# A minibinder at the edge of an AMP nucleosidase strand

Target, AMP nucleosidase (possibly a single domain of it): MIVCWGGHSINENEYLYARRVGTQLGLRELNICTGCGPGAMEAPMKGAAVGHAQQRYKDSRFIGMTEPSIIAAEPPNPLVNELIIMPDIEKRLEAFVRIAHGIIIFPGGVGTAEELLYLLGILMHPDNKAQVLPLILTGPKESADYFRVLDEFITHTLGESARRHYRIIIDDPRKWRGR

Starting binder, 73 residues: NEARKEWARNSAIAAWNLAKTGIKTTLPFPKGFTEEKTKRLMKENLKIIVPDASDGEIDAAIASVEYEPDPDQ

Folding the sequences together gives this model.
């Protein structure tokens, strides 16, 4: 199960990039979990559906992880085939971390940055030193500055040691496949 | 208490709208709730939100969701 985080409102190039990453995940018969919205939450599911079809994988799981206020206001994206409605936003975030065998973060706004900082706080905790959770930050070429600024902010706030918990891959949807 | 009322209302709206989709849906209810209490509060809210719906339609929408306690509780 791969968790994908990213922006609700993204441009076409960002969408196509996330879809290409999703296709690579689908070719490995990996299932996808997102926040169930559009944009970067939908695109990897759409790509993975293609990858699963090419592998003749018939048991696709496209999980939307949500909470009542979100899902009451907006329907899940059309690729979602399983929905989990957590009691609140904090429980939803914990559920993403529990279900994930790896996390991919696409370009996004404040909410995506909050999710990343929460995750790094968990990974850096001494009790979690033995836990290995692949974490990849990725996007099209135009996102390079976004991730550079975010990486500098992480270094300033959490220290240089935080950077060992993730990789940044720009404009190369096939490179993350090796983890 | 106000947050719990909002949670129940939003969960009821979600169940009503999702019933027509056929999406397998799981609702881990928060600490202090039971499956019975959750369903009861959702039904109370749907009677207000969709007053023209029959009890059968409301019960079917609530039954379309799987309920469990929050695993952290």
């Amino acid at each position: 199960m791969i968790v994908c985080w990213g922006g609700h409102s993204i441009n076409e190039n960002e969408y196509l990039y996330a879809r290409r990453v999703g296709t690579q995940l689908g070719l490995r018969e990996l299932n996808i979990c997102t926040g169930c919205g559009p944009g970067a939450m939908e695109a990897p599911m759409k790509g993975a559906a293609v990858g699963h079809a090419q592998q003749r994988y018939k048991d696709s799981r496209f999980i939307g992880m949500t909470e009542p206020s979100i899902i009451a206001a907006e329907p899940p994206n059309p690729l979602v085939n399983e929905l989990i409605i957590m009691p609140d936003i904090e429980k939803r975030l914990e559920a993403f971390v529990r279900i994930a065998h790896g996390i991919i973060i696409f370009p996004g706004g404040v909410g995506t940055a909050e999710e990343l900082l929460y995750l790094l706080g968990i990974l850096m905790h001494p009790d979690n030193k033995a836990q290995v959770l692949p974490l990849i930050l990725t996007g099209p070429k135009e996102s390079a500055d976004y991730f550079r600024v975010l990486d500098e902010f992480i270094t300033h706030t959490l220290g240089e040691s935080a950077r060992r918990h993730y990789r940044i891959i720009i404009d190369d949807p096939r490179k993350w496949r090796g983890r | 208490n106000e947050a719990r009322k909002e949670w129940a209302r939003n969960s009821a709206i979600a169940a009503w709208n999702l019933a027509k989709t056929g999406i397998k849906t799981t609702l881990p209810f928060p600490k202090g709730f039971t499956e019975e209490k959750t369903k009861r509060l959702m039904k109370e809210n749907l009677k207000i939100i969709v007053p023209d719906a029959s009890d059968g339609e409301i019960d079917a929408a609530i039954a379309s969701v799987e309920y469990e306690p929050d695993p952290d509780q």

The site centers on a target strand running from E82 to I85, which pairs with binder K24 and T26 through backbone hydrogen bonds. The binder's first helix lies across target P68, S69 and A72 and extends toward P76. Its C-terminal tail reaches target P87, K91 and R98.

Every structure and effect on binding here is a presumably reasonable estimate from a structure prediction model, and none has been measured. Each trial makes one mutation in the running best, which at first is the starting binder.

## The first helix

Trial 1 changes N to T at position 10, where the binder's asparagine rests against target P68, S69 and A72. The mutation is predicted to impair binding and is dropped. The model cannot place this variant with confidence, so there are no reliable new contacts to read. Threonine branches close to the backbone and is less at home in a helix, which may spoil the fit.

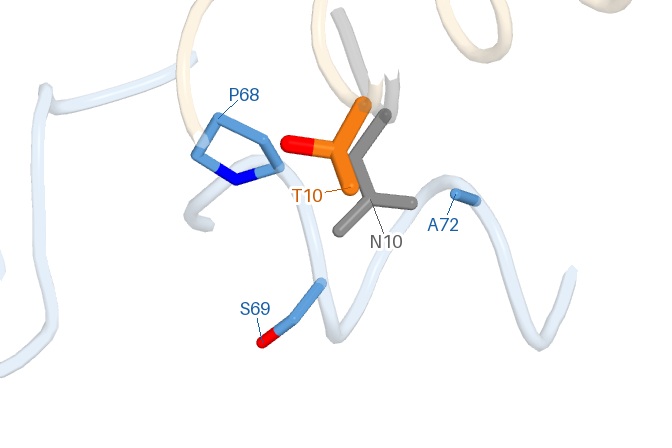
N to T at position 10 beside target P68, S69 and A72, with the old side chain in gray, the new one in orange and target residues in blue. Each close-up shows one of several predicted models, with close polar atoms joined by dashes; some don't hold up in repeat predictions, and the text doesn't count them.

Trial 2 changes R to E at position 4, near the start of the same helix, where arginine has no lasting contact with the target. This variant is predicted to bind much more tightly and becomes the running best. Glutamate makes no lasting contact either, so the contacts do not explain the gain. One possibility is that a negative charge stabilizes the helix's N-terminal end.

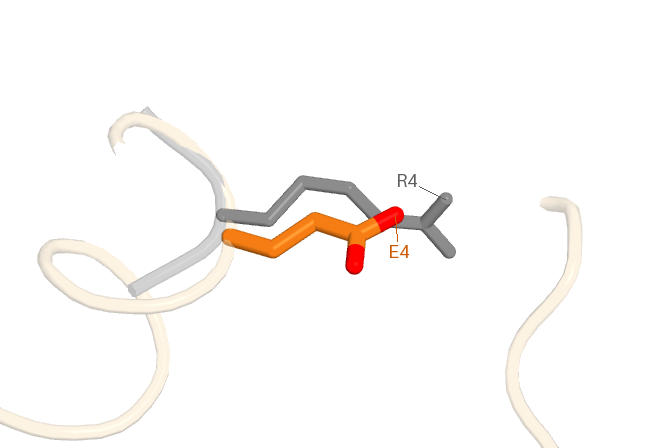
R to E at position 4, with no target residue near enough to be drawn.

## The paired strand and the tail

Trial 3 changes T to I at position 26, a binder strand residue whose backbone hydrogen bonds to target L83 and I85. The result is a poorer predicted binder, and threonine stays. Isoleucine preserves the pairing and adds contact with target I84, but binder D70 loses its contact with target P87. The larger side chain may shift the binder enough to cost more than the added hydrophobic contact is worth.

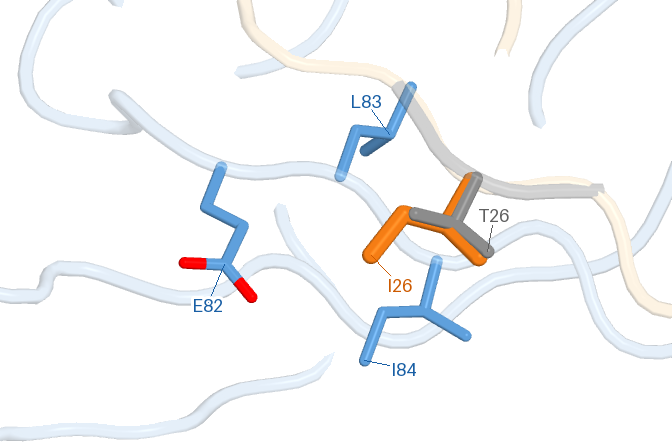
T to I at position 26, with target E82, L83 and I84.

Trial 4 changes D to E at position 70 in the tail. The aspartate lies against target P87 and K91 and forms a salt bridge with the lysine. The mutation is predicted to be beneficial and joins E4 in the running best. Glutamate keeps the P87 contact and the salt bridge, though it no longer packs against K91. Binder P71 now meets target M86, while binder D72 gives up both its own salt bridge to K91 and its proximity to the like-charged target E94. The extra methylene may let the tail settle more comfortably.

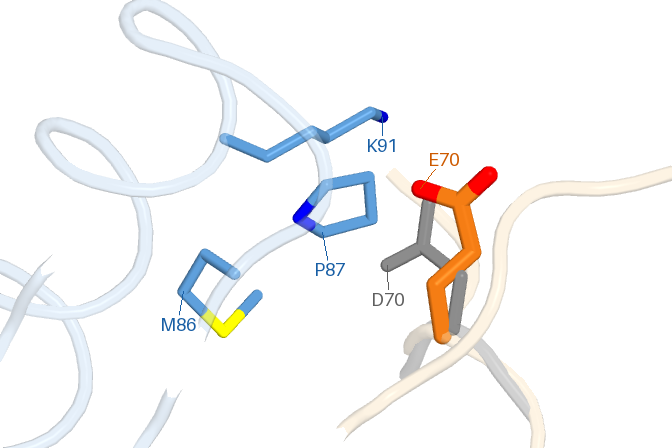
D to E at position 70, with target M86, P87 and K91.

Trial 5 changes P to I at position 28, where proline ends the binder strand and touches target I84 and M86. This is predicted to improve binding, so the running best now carries E4, E70 and I28. The isoleucine backbone hydrogen bonds to target I85, and its side chain meets M86 and P87. Binder L27 also comes against I85, while binder P71 leaves M86. Proline has no amide hydrogen to donate, so replacing it with a strand-friendly residue probably helps by extending the pairing.

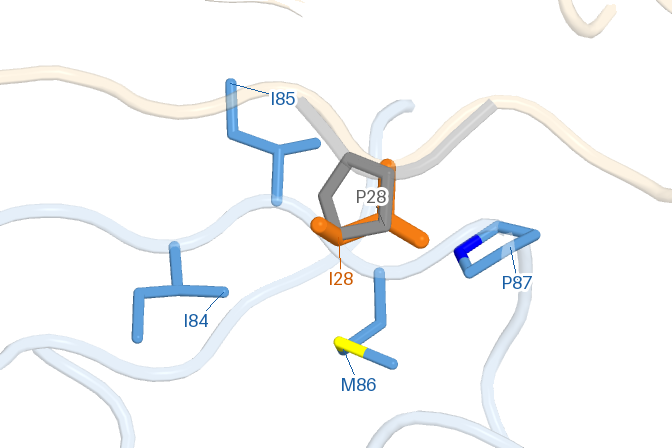
P to I at position 28, with target I84, I85, M86 and P87.

## Around the target's prolines and the loop at N81

Trial 6 changes W to L at position 7 in the first helix. In the running best, the tryptophan spans target P68 and P87 and hydrogen bonds to the P87 backbone. The mutation is predicted to be neutral and is not kept. Leucine touches only P87, and binder L27 loses contact with target I85. The large ring and its hydrogen bond apparently matter less than their appearance suggests.

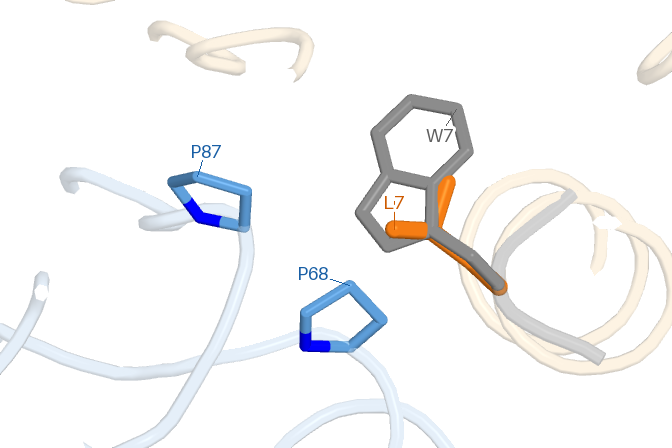
W to L at position 7, with target P68 and P87.

Trial 7 changes I to L at position 23, in the loop leading into the binder strand, where isoleucine contacts target N81 and E82. Predicted binding is about the same, and isoleucine remains. Leucine retains N81 and trades E82 for V80 and L83. This patch seems to accept either shape of aliphatic side chain.

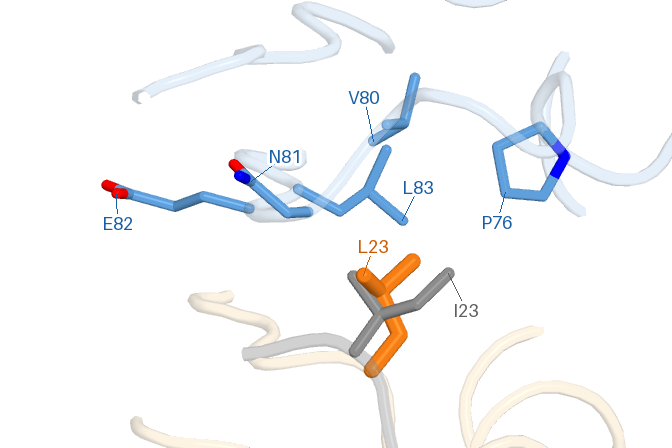
I to L at position 23, with target P76, V80, N81, E82 and L83.

Trial 8 changes W to Y at position 7, again replacing the ring that bridges target P68 and P87. The score hardly distinguishes the two designs, so the running best stands. Tyrosine holds only P68. Elsewhere, binder E70 gains packing against target K91, and binder L27 loses I85. Since leucine and tyrosine each keep a different proline, a sizable side chain against either one may suffice.

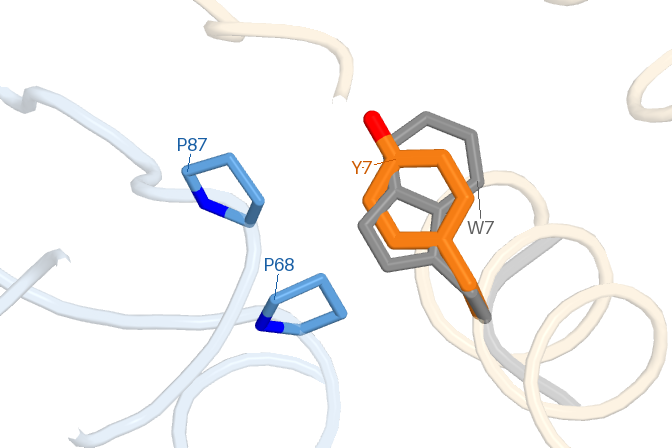
W to Y at position 7, with target P68 and P87.

Trial 9 changes I to V at position 23, shortening the side chain that lies on target N81 and E82. It is predicted to leave binding essentially unchanged and is not adopted. Valine only grazes target V80 through L83. Together with the leucine result, this suggests that close packing here contributes little.

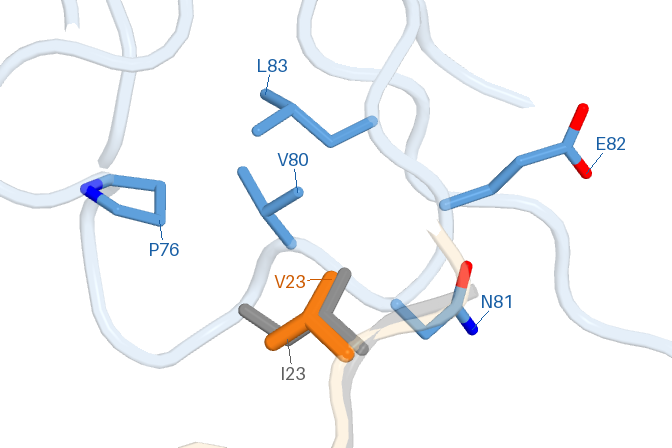
I to V at position 23, with target P76, V80, N81, E82 and L83.

Trial 10 changes S to A at position 11, a helix residue that just brushes target P68. The predicted effect is neutral, and serine stays. Alanine is similarly marginal against P68, and binder W7 no longer packs against target P87. The serine hydroxyl appears dispensable.

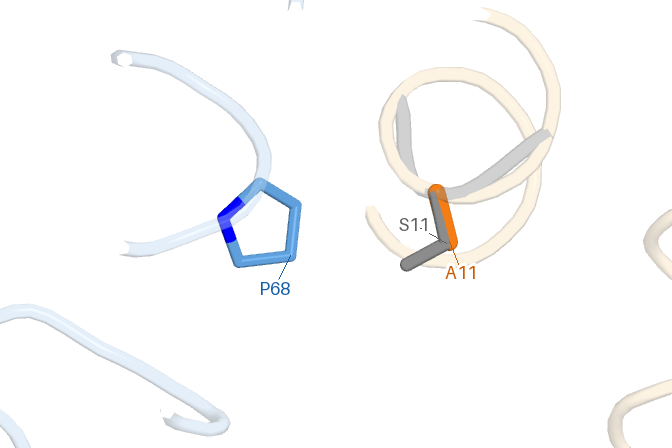
S to A at position 11, with target P68.

## Side chains facing I85

Trial 11 changes L to M at position 27, where the binder strand's leucine sits against target I85. The variant is an equally good predicted binder, within a small margin, and the running best is unchanged. Methionine maintains the I85 contact, although binder W7 loses its packing with target P87. A flexible hydrophobic chain of similar size can probably cover the same surface.

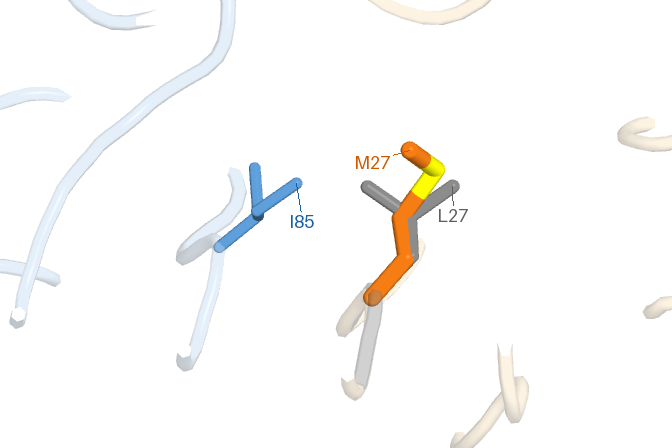
L to M at position 27, with target I85.

Trial 12 changes L to A at position 27, trimming the side chain that meets target I85 to a methyl group. This variant is predicted to bind more weakly and is discarded. Alanine scarcely reaches I85. With methionine tolerated, the likely requirement is enough nonpolar bulk to cover the target isoleucine, and perhaps to support the binder's own fold.

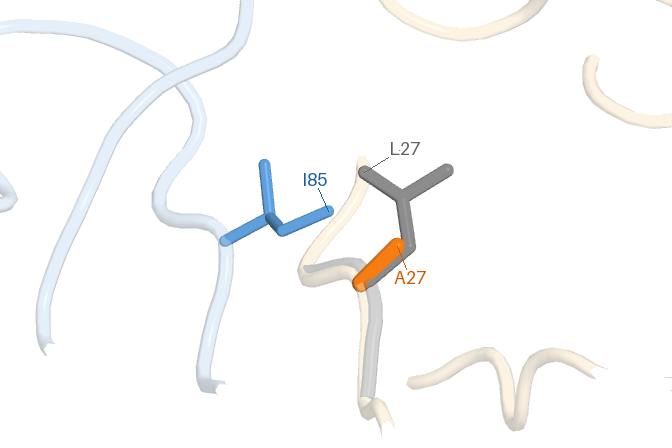
L to A at position 27, with target I85.

Trial 13 changes A to Q at position 14, where the helix makes only faint contact with target I71 and I85. The mutation is predicted to be strongly deleterious, and alanine is retained. Glutamine does press against both isoleucines, but binder N10 loses target S69 and A72, and binder I13 loses A72 as well. The longer chain probably wedges the helix away from the target while putting a polar amide in a hydrophobic spot.

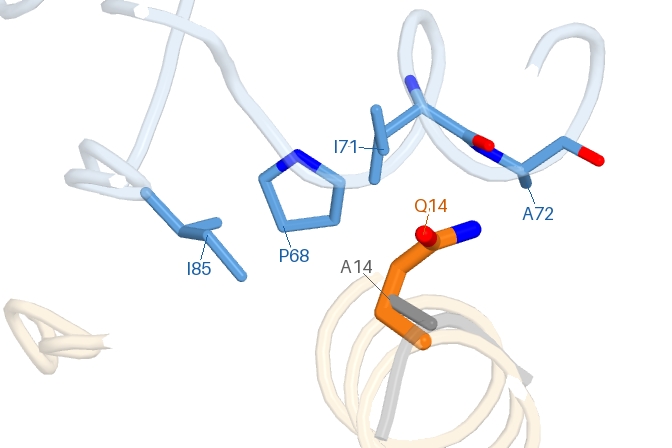
A to Q at position 14, with target P68, I71, A72 and I85.

## The tail beside K91

Trial 14 changes E to I at position 70. In the current running best, the glutamate touches target P87, and its earlier salt bridge to K91 is no longer seen. Predicted binding barely moves, so glutamate stays. Isoleucine lies against both P87 and K91, suggesting that nonpolar contact serves as well as a negative charge here.

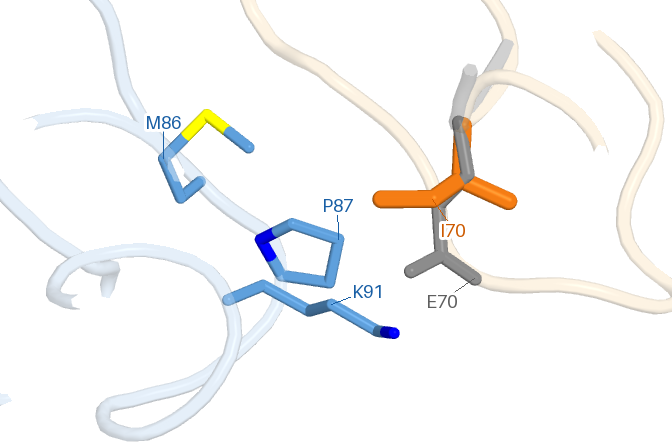
E to I at position 70, with target M86, P87 and K91.

Trial 15 changes E to Q at position 70, swapping the acid next to target P87 for an amide. This is predicted to be neutral and is not carried forward. Glutamine also contacts P87 and K91. Glutamate, isoleucine and glutamine all offer more nonpolar surface than aspartate, which may explain the gain in trial 4 better than charge does.

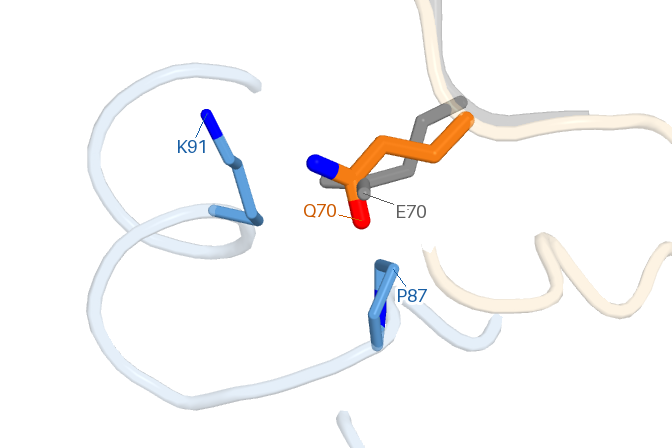
E to Q at position 70, with target P87 and K91.

## What the target wants from a binder

The overall best is the design from trial 5, with R to E at position 4, P to I at position 28 and D to E at position 70. It is a far better predicted binder than the start, and its interface is modelled with confidence.

Final binder: NEAEKEWARNSAIAAWNLAKTGIKTTLIFPKGFTEEKTKRLMKENLKIIVPDASDGEIDAAIASVEYEPEPDQ

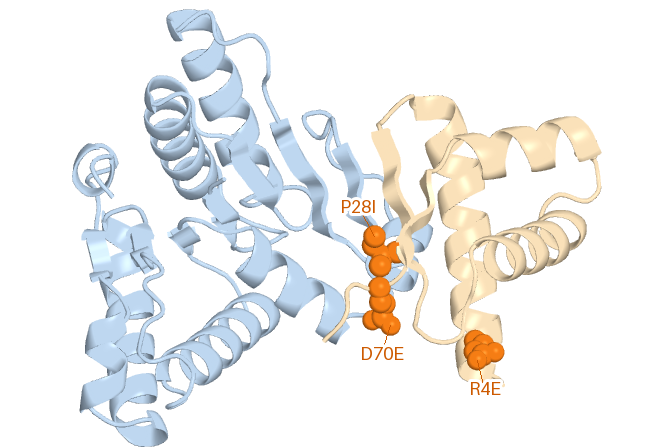
The whole final complex, with the target in pale blue, the binder in pale orange and the side chains that differ from the start as orange spheres.

The predictions favor a binder strand whose backbone pairs with target L83 and I85 through positions 24, 26 and 28. They prefer isoleucine to proline at 28, threonine to isoleucine at 26, and a substantial hydrophobic residue such as leucine or methionine at 27.

They also favor a helix seated closely on target P68, S69 and A72, with asparagine at binder position 10 and a small residue, alanine, at 14. Glutamate is strongly preferred to arginine at 4, even without a steady contact. Binder I13, L18, T25 and P30 contribute contacts too, but their alternatives are untested.

Other binder positions look permissive: 7 takes W, L or Y, 11 takes S or A, 23 takes I, L or V, and 70 takes E, I or Q, with no apparent need for a salt bridge. The predictions argue against threonine at 10, alanine at 27 and, most of all, glutamine at 14, where added contact comes at the expense of the helix's existing fit.